Mutations in a minibinder against an SRPBCC family protein

The target is an SRPBCC family protein from a Chloroflexota bacterium.

Target sequence: MRIHALRPLVVDIAAPQALVFEMASATTGTLPGSPPHSAELLERDGDDLIVRYRTPAFVTELVLVERVRLYPPDRIEYEVLDGPLDHVQEFLFFEAVDPHHTRVRYEGVVGSGRALVGTLIARWIAVPAYDRFMRRQLAALKVAAEARAIRTRRFRRPDAA

Starting binder sequence: SDVDDLFDDEDAAVFVAFFALLFDDDDDDDPDDVIEFLREDASREDVKEILQLLREVLRRGKGLDPEVVEKLRAFFNRLADAFGFDLELD

Structure prediction before any mutation:
Amino acid sequence: MRIHALRPLVVDIAAPQALVFEMASATTGTLPGSPPHSAELLERDGDDLIVRYRTPAFVTELVLVERVRLYPPDRIEYEVLDGPLDHVQEFLFFEAVDPHHTRVRYEGVVGSGRALVGTLIARWIAVPAYDRFMRRQLAALKVAAEARAIRTRRFRRPDAA
Amino acid sequence: SDVDDLFDDEDAAVFVAFFALLFDDDDDDDPDDVIEFLREDASREDVKEILQLLREVLRRGKGLDPEVVEKLRAFFNRLADAFGFDLELD
């Protein structure tokens, strides 16, 4: 099975790490501005989840079942259990640059045991599709998390010390 | 061709699933981002194989949404033109 690296992405978000992690790890609903999709929680064992994602595209629908492992507040791991590709692993890393700024890094790999899928389709079609989808997802996360962080800061103590 | 010998309906379904994700919004600027991705990393021979793959997807794609077919054909023509191939769909 040939494995292809997904394009790494980095987004800097003006929000606390815990807030960004909480919003990124949510398994219900979608963030405003994100690509349309739905998530259905199938199983939960603490921080180990199995989630079905449905992403509409034209009149069709991409359906994935993934194992999601949460490592609050710094990491989320995704593994495809059922979908068009035999092998997909994705990672979100969350680094607190300071108490009000989080760097989010996305990495992953894809592959398939099918010859044309594993050599042509995964490399030249699926990789750019993941890149486009994930750029939009991370941009939506940034907008939503920063908006929420602004509302949260309105309740902080005044500079009196 | 080698694509014709290896390609089946499941391969086509996988292709269409990810292709639809690439081109599902109303951006009229076509697939220029994907073409630039290919310019950075793909050889001319890789692009030729992708064009043959697109042709085979279209040949097998009876029952595809007409909008998907239109975008596949537009992508084929744009890609062939960008890399100087003289390939035809029919």

Every structure and every change in binding described here is computed, not measured.

1. The binder receives lysine in place of Phe18, a first-helix residue nestled among the target's Pro84, Leu85, Ile125, Ala126, Ala129 and Tyr130. Relative to the baseline (the best design so far), the mutation is predicted to strongly disfavor complex formation and is dropped. No reliable bound structure emerges, probably because this largely nonpolar pocket cannot accommodate a charge where it held an aromatic ring.

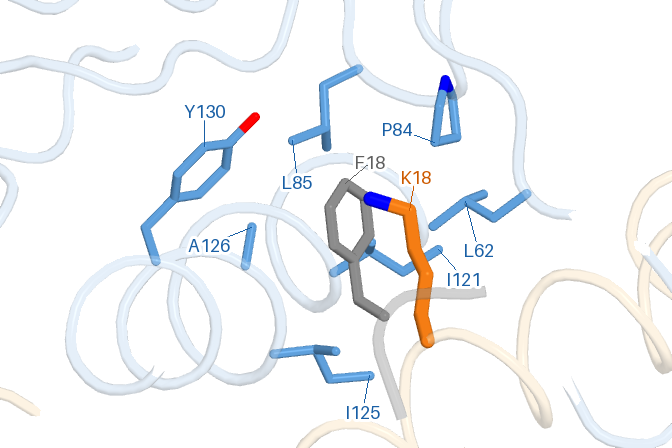
Lysine (orange) in place of binder Phe18 (gray), with target residues including Pro84, Leu85, Ile125 and Tyr130 in blue. Only one of the repeated predictions is pictured each time, with dashes for its possible hydrogen bonds; the discussion ignores those that don't recur across predictions.

2. Isoleucine goes in place of binder Leu22, which touches target Pro128 and Ala129 and makes a backbone hydrogen bond to Arg132. Per the model, recognition probably remains intact, and the baseline stands. Isoleucine keeps the Ala129 contact and the hydrogen bond, which may be enough here, although it leaves Pro128 and binder Phe37 loses target Trp124.

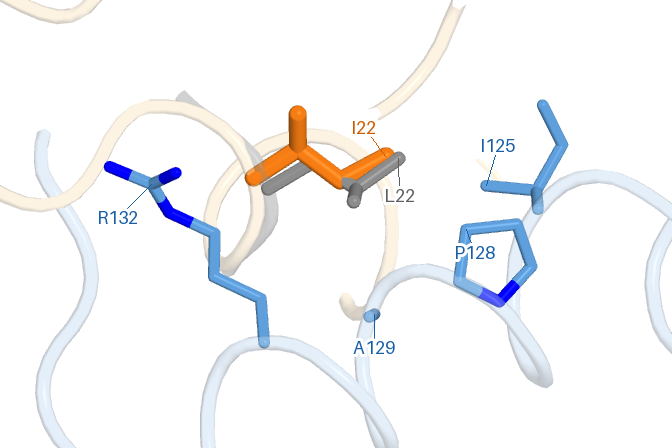
Isoleucine in place of binder Leu22, with target Pro128, Ala129 and Arg132.

3. This trial pairs tyrosine in place of binder Phe23, which grazes target Phe58, with arginine in place of Ile50, which rests on target Trp124 from the third helix. The variant is predicted to underperform the baseline by far and is discarded. It cannot be placed reliably on the target. Burying arginine's charge is a plausible cause, but the two mutations are not separated.

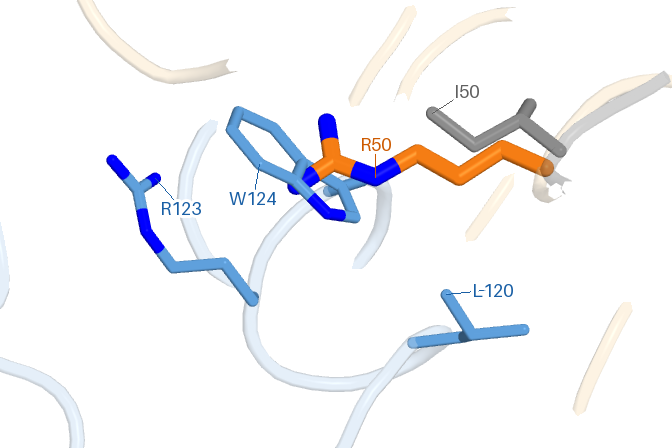
Arginine in place of binder Ile50, overlaid on the earlier design's pose, with target Leu120, Arg123 and Trp124.

4. The binder takes tyrosine in place of Leu21, which contacts target Thr55 and Leu62, and tryptophan in place of Val68, a fourth-helix neighbor of target Phe58. The predicted binding verdict: worsened, so neither is kept. Tyr21 trades Leu62 for target Ala129 and Phe133, while Trp68 stays on Phe58. Binder Phe18 loses target Ile125 and binder Ala20 loses target Ala57, suggesting that added bulk unsettles the first helix.

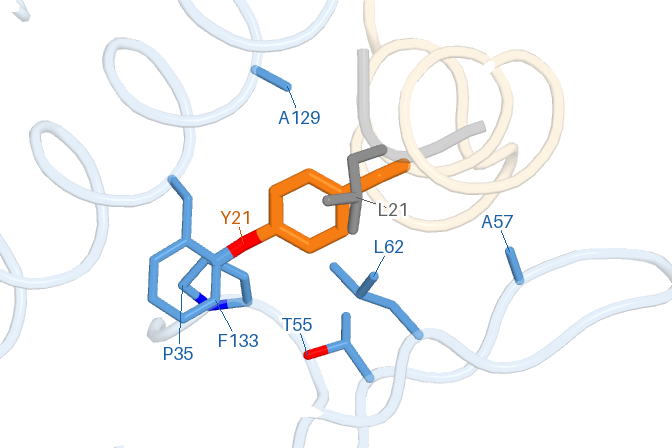
Tyrosine in place of binder Leu21, with target Thr55, Leu62, Ala129 and Phe133.

5. Next is threonine in place of binder Val14, which lies against target Pro84 and Val117 from the first helix. The computed call is better, and this becomes the baseline. Threonine keeps both contacts, and its hydroxyl may suit the backbone near Pro84. Elsewhere, binder Phe23 gains a backbone-to-backbone hydrogen bond with target Phe58, while binder Ala20 and Phe37 lose target Phe58 and Arg7, respectively.

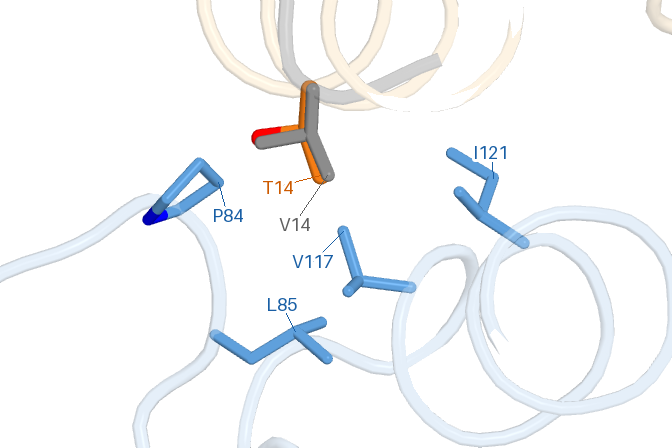
Threonine in place of binder Val14, with target Pro84, Leu85, Val117 and Ile121.

6. Methionine is tried in place of binder Ile50, which leans on target Trp124. Relative to the baseline, it seems to strongly disfavor the modelled complex and is rejected. Methionine still reaches Trp124, but other contacts rearrange: binder Thr14 leaves target Val117, and binder Phe23 loses its hydrogen bond. Compact, branched isoleucine may brace the binder better than a long, flexible chain.

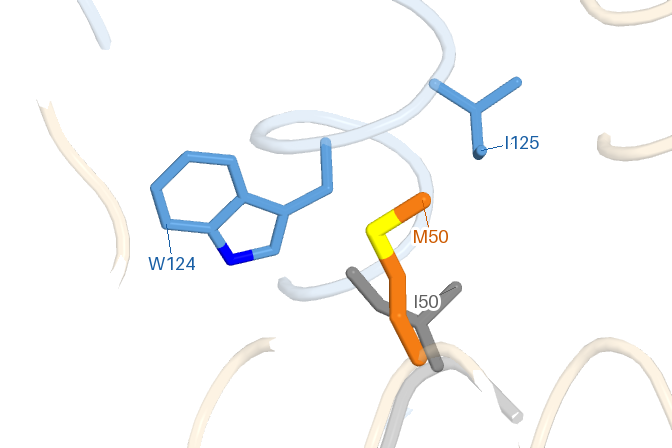
Methionine in place of binder Ile50, with target Trp124 and Ile125.

7. The first helix receives leucine in place of Phe19, which only brushes target Ile125. Per the model, this probably impairs recognition severely, so phenylalanine stays. Leucine actually makes fuller contact with Ile125, but binder Phe7, Glu10 and Thr14 lose their packing against target Leu116, Arg114 and Val117, respectively. The ring may matter mainly for supporting the binder's own fold.

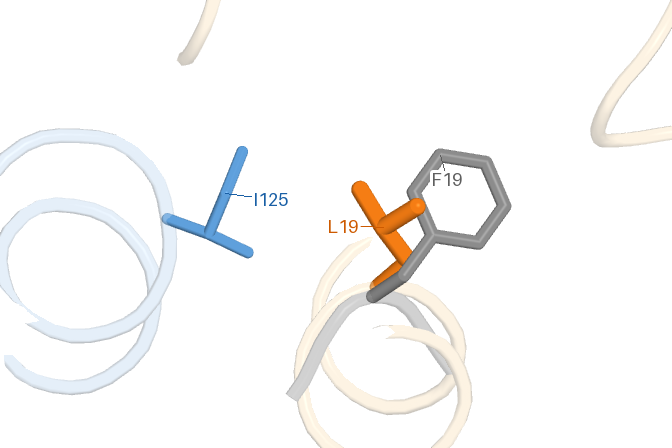
Leucine in place of binder Phe19, with target Ile125.

8. Leucine in place of binder Ala17, which touches target Pro84, accompanies phenylalanine in place of Leu22, which meets target Ala129 and Arg132. With both, the binder is expected to underperform the baseline, and neither is retained. Leu17 adds target Leu62, and Phe22 spreads over target Pro128, Ala129 and Arg132. However, the backbone hydrogen bonds to target Arg132 and Phe58 disappear, perhaps outweighing the extra packing.

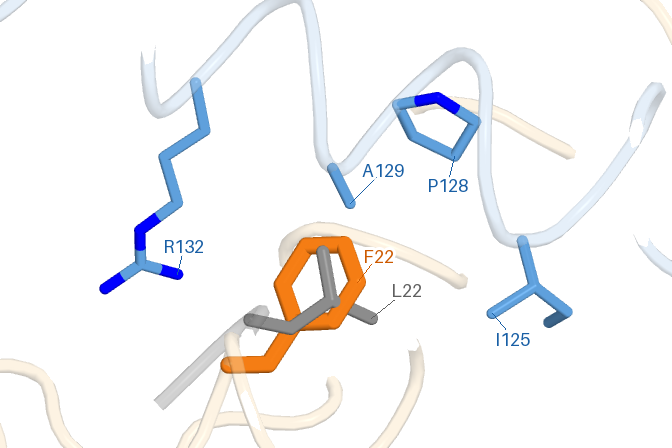
Phenylalanine in place of binder Leu22, with target Pro128, Ala129 and Arg132.

9. The binder carries phenylalanine in place of Leu21, now among target Ala57, Leu62, Ala129 and Phe133, and isoleucine in place of Leu22, beside target Ala129 and Arg132. The predicted binding verdict: greatly worsened, and both are dropped. Phe21 exchanges Ala57 for target Thr55, Ile22 keeps its hydrogen bond, and binder Phe23 loses its own. Since isoleucine alone is neutral on the earlier baseline, crowding by the ring is the likelier cause.

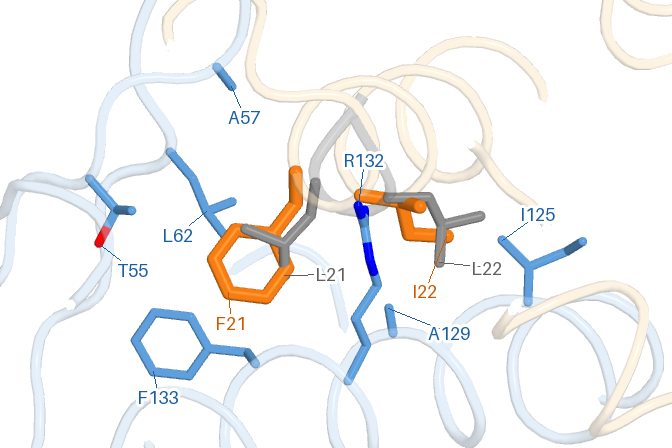
Phenylalanine and isoleucine in place of binder Leu21 and Leu22, with target Thr55, Leu62, Ala129, Arg132 and Phe133.

10. Valine goes in place of binder Phe7, a loop residue on target Leu116, and leucine in place of Val34, a second-helix residue on target Pro128. The computed call is better, and both join the baseline. Val7 shifts to target Val117, while Leu34 stays on Pro128. Binder Val3 now reaches target Leu120, and binder Asp26 forms a salt bridge with target Arg136. The fit may be closer, but neither mutation can be credited alone.

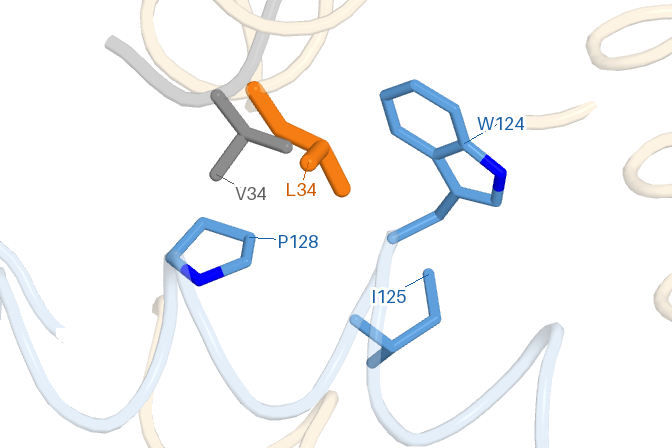
Leucine in place of binder Val34, with target Trp124, Ile125 and Pro128.

11. This trial combines asparagine in place of binder Asp41, which pairs with target Arg123 and touches Trp124, and leucine in place of binder Val68, on target Phe58. Relative to the baseline, predicted complex formation seems unaffected, and neither is adopted. The salt bridge vanishes while both aromatic contacts persist, suggesting that this charge pair contributes little.

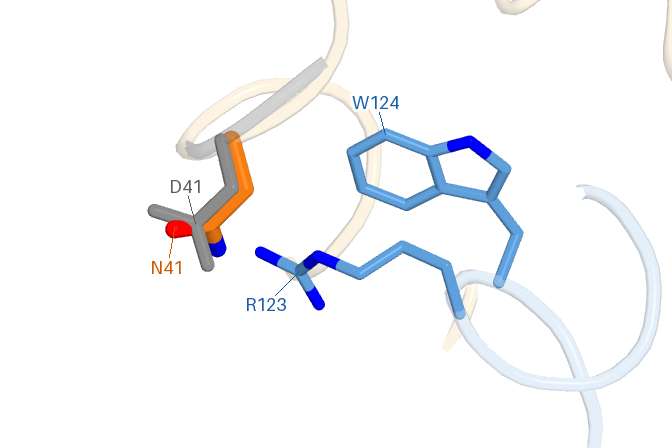
Asparagine in place of binder Asp41, with target Arg123 and Trp124.

12. The third helix takes asparagine in place of Glu49, which rests against target Leu120. Per the model, recognition probably stays intact, and the baseline is unchanged. Asparagine also touches Leu120, a contact that apparently needs no charge. Binder Asp26 loses its bridge to target Arg136 without evident cost.

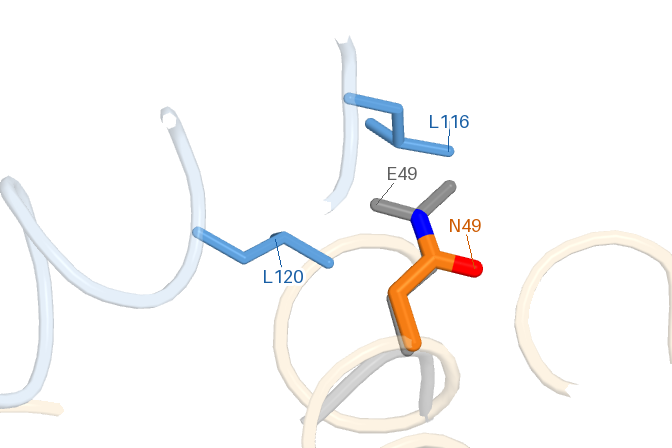
Asparagine in place of binder Glu49, with target Leu116 and Leu120.

13. Tyrosines go in place of binder Asp24, a loop residue paired with target Arg136, and binder Asp46, which touches target Trp124. With these, the binder is predicted to underperform the baseline, so both aspartates remain. Tyr24 gives up the salt bridge to lie on target Pro35, Thr55 and Pro56, and Tyr46 adds target Leu120. The new packing may not repay the lost charges, though either mutation could be responsible.

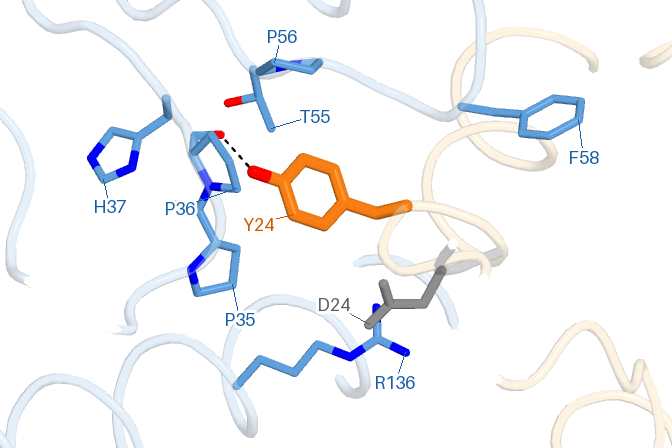
Tyrosine in place of binder Asp24, with target Pro35, Thr55, Pro56 and Arg136.

14. Isoleucine is tried in place of binder Val16, a first-helix residue with no lasting target contact. The predicted binding verdict: steady, and valine stays. Isoleucine likewise remains clear of the target, which probably explains the tolerance. The bridge from binder Asp26 to target Arg136 again lapses.

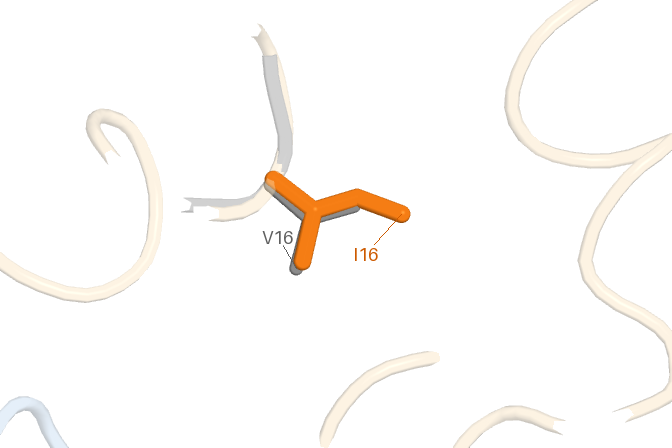
Isoleucine in place of binder Val16, with no target residue near enough to draw.

15. The sole mutation is leucine in place of binder Val68, which sits against target Phe58. The computed call is no difference, leaving the baseline as it is. Leucine keeps that contact, and binder Leu22 adds packing against target Arg132. Phe58 seems to accept either aliphatic partner.

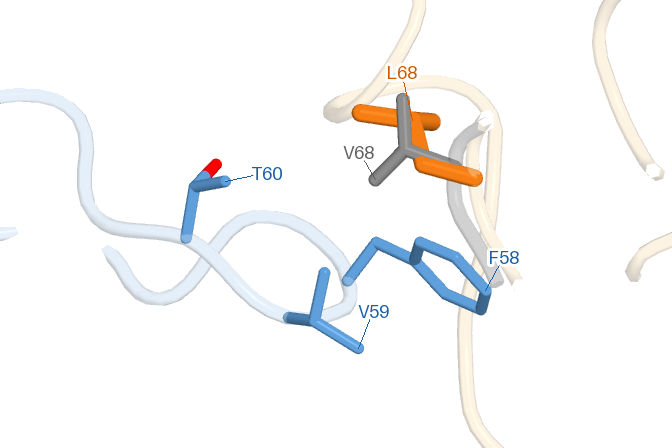
Leucine in place of binder Val68, with target Phe58, Val59 and Thr60.

16. Glutamines go in place of binder Glu10, which lies along target Arg114 in a salt bridge, and binder Ala17, which skims target Leu62 and Pro84. Relative to the baseline, modelled complex formation seems unaffected, and neither is kept. Gln10 only grazes Arg114, while Gln17 lightly meets target Ala57, Glu61, Leu62 and Pro84. Binder Asp8 and Asp11 still pair with Arg114, possibly making Glu10 dispensable.

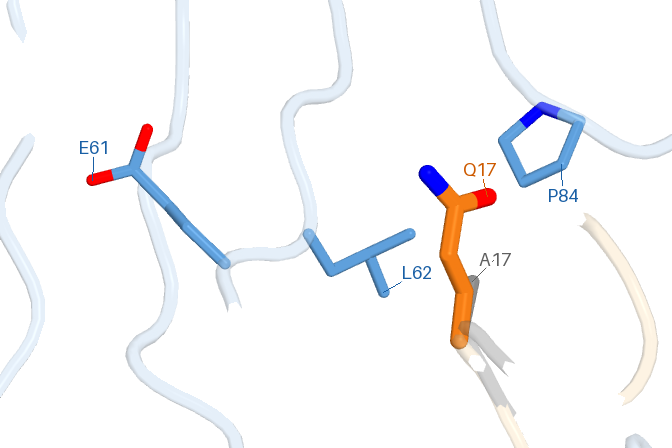
Glutamine in place of binder Ala17, with target Glu61, Leu62 and Pro84.

17. Glutamine in place of binder Glu10, the partner of target Arg114, now accompanies leucine in place of binder Val68, on target Phe58. Per the model, recognition probably remains intact, and the baseline holds. Gln10 packs against Arg114 with a hydrogen bond that may stand in for the salt bridge, and Leu68 stays on Phe58.

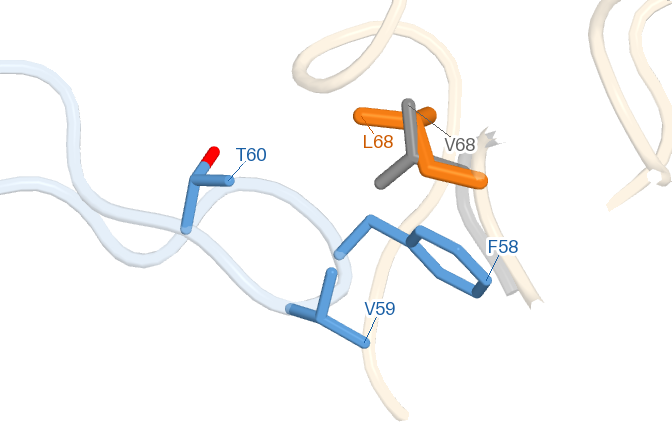
Leucine in place of binder Val68, alongside target Phe58, Val59 and Thr60.

18. The binder receives alanine in place of Leu21, which contacts target Ala57, Leu62 and Ala129. With alanine, it is predicted to underperform the baseline, so leucine stays. Ala21 makes a backbone hydrogen bond to target Arg132 but loses leucine's packing, and binder Phe23 leaves target Phe58. Alanine probably underfills a site that aromatic rings may overfill.

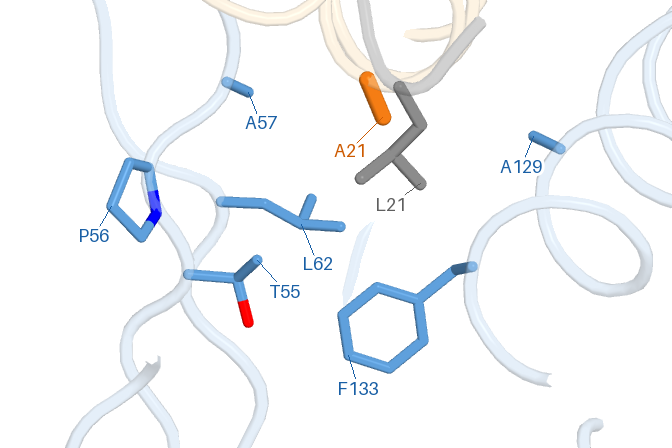
Alanine in place of binder Leu21, with target Ala57, Leu62, Ala129 and Phe133.

The best design overall comes from trial 10, with valine in place of Phe7, threonine in place of Val14 and leucine in place of Val34. It is predicted to bind far better than the start, through a confidently modelled interface.

Final binder sequence: SDVDDLVDDEDAATFVAFFALLFDDDDDDDPDDLIEFLREDASREDVKEILQLLREVLRRGKGLDPEVVEKLRAFFNRLADAFGFDLELD

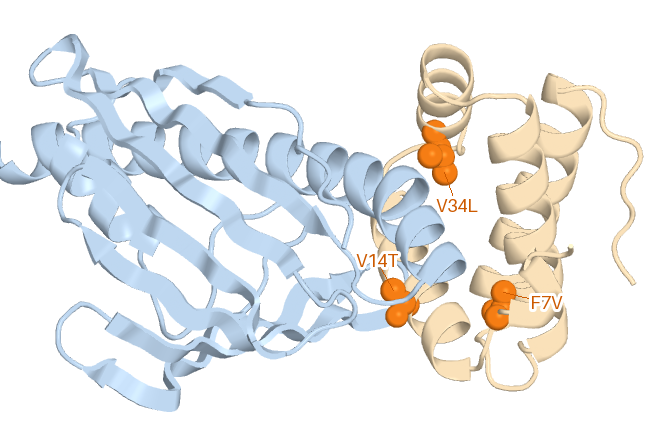
The whole final complex, with the target pale blue, the binder pale orange and the side chains changed from the start as orange spheres.

The predictions favor a nonpolar center with closely matched side-chain sizes. The binder's first helix supplies aromatic Phe18 for the pocket around target Leu85 and Tyr130, medium-sized Leu21, and leucine or isoleucine at position 22. Threonine is preferred to valine at position 14, where it hydrogen-bonds to the backbone of target Pro84 in the final model. Branched Ile50 joins binder Phe37 and Leu38 around target Trp124. Binder Phe19 is worth keeping despite its slight contact, and Val7 and Leu34 are favored as a pair.

Around this center, acidic binder residues meet target Arg114, Arg123, Arg132 and Arg136, although neutral amides are tolerated at binder positions 10, 41 and 49. The predictions argue against lysine at 18, leucine at 19, alanine at 21 and methionine at 50. Less certainly, because they come in paired mutations, they also discourage arginine at 50, aromatic rings at 21 or 22, and tyrosines at 24 and 46.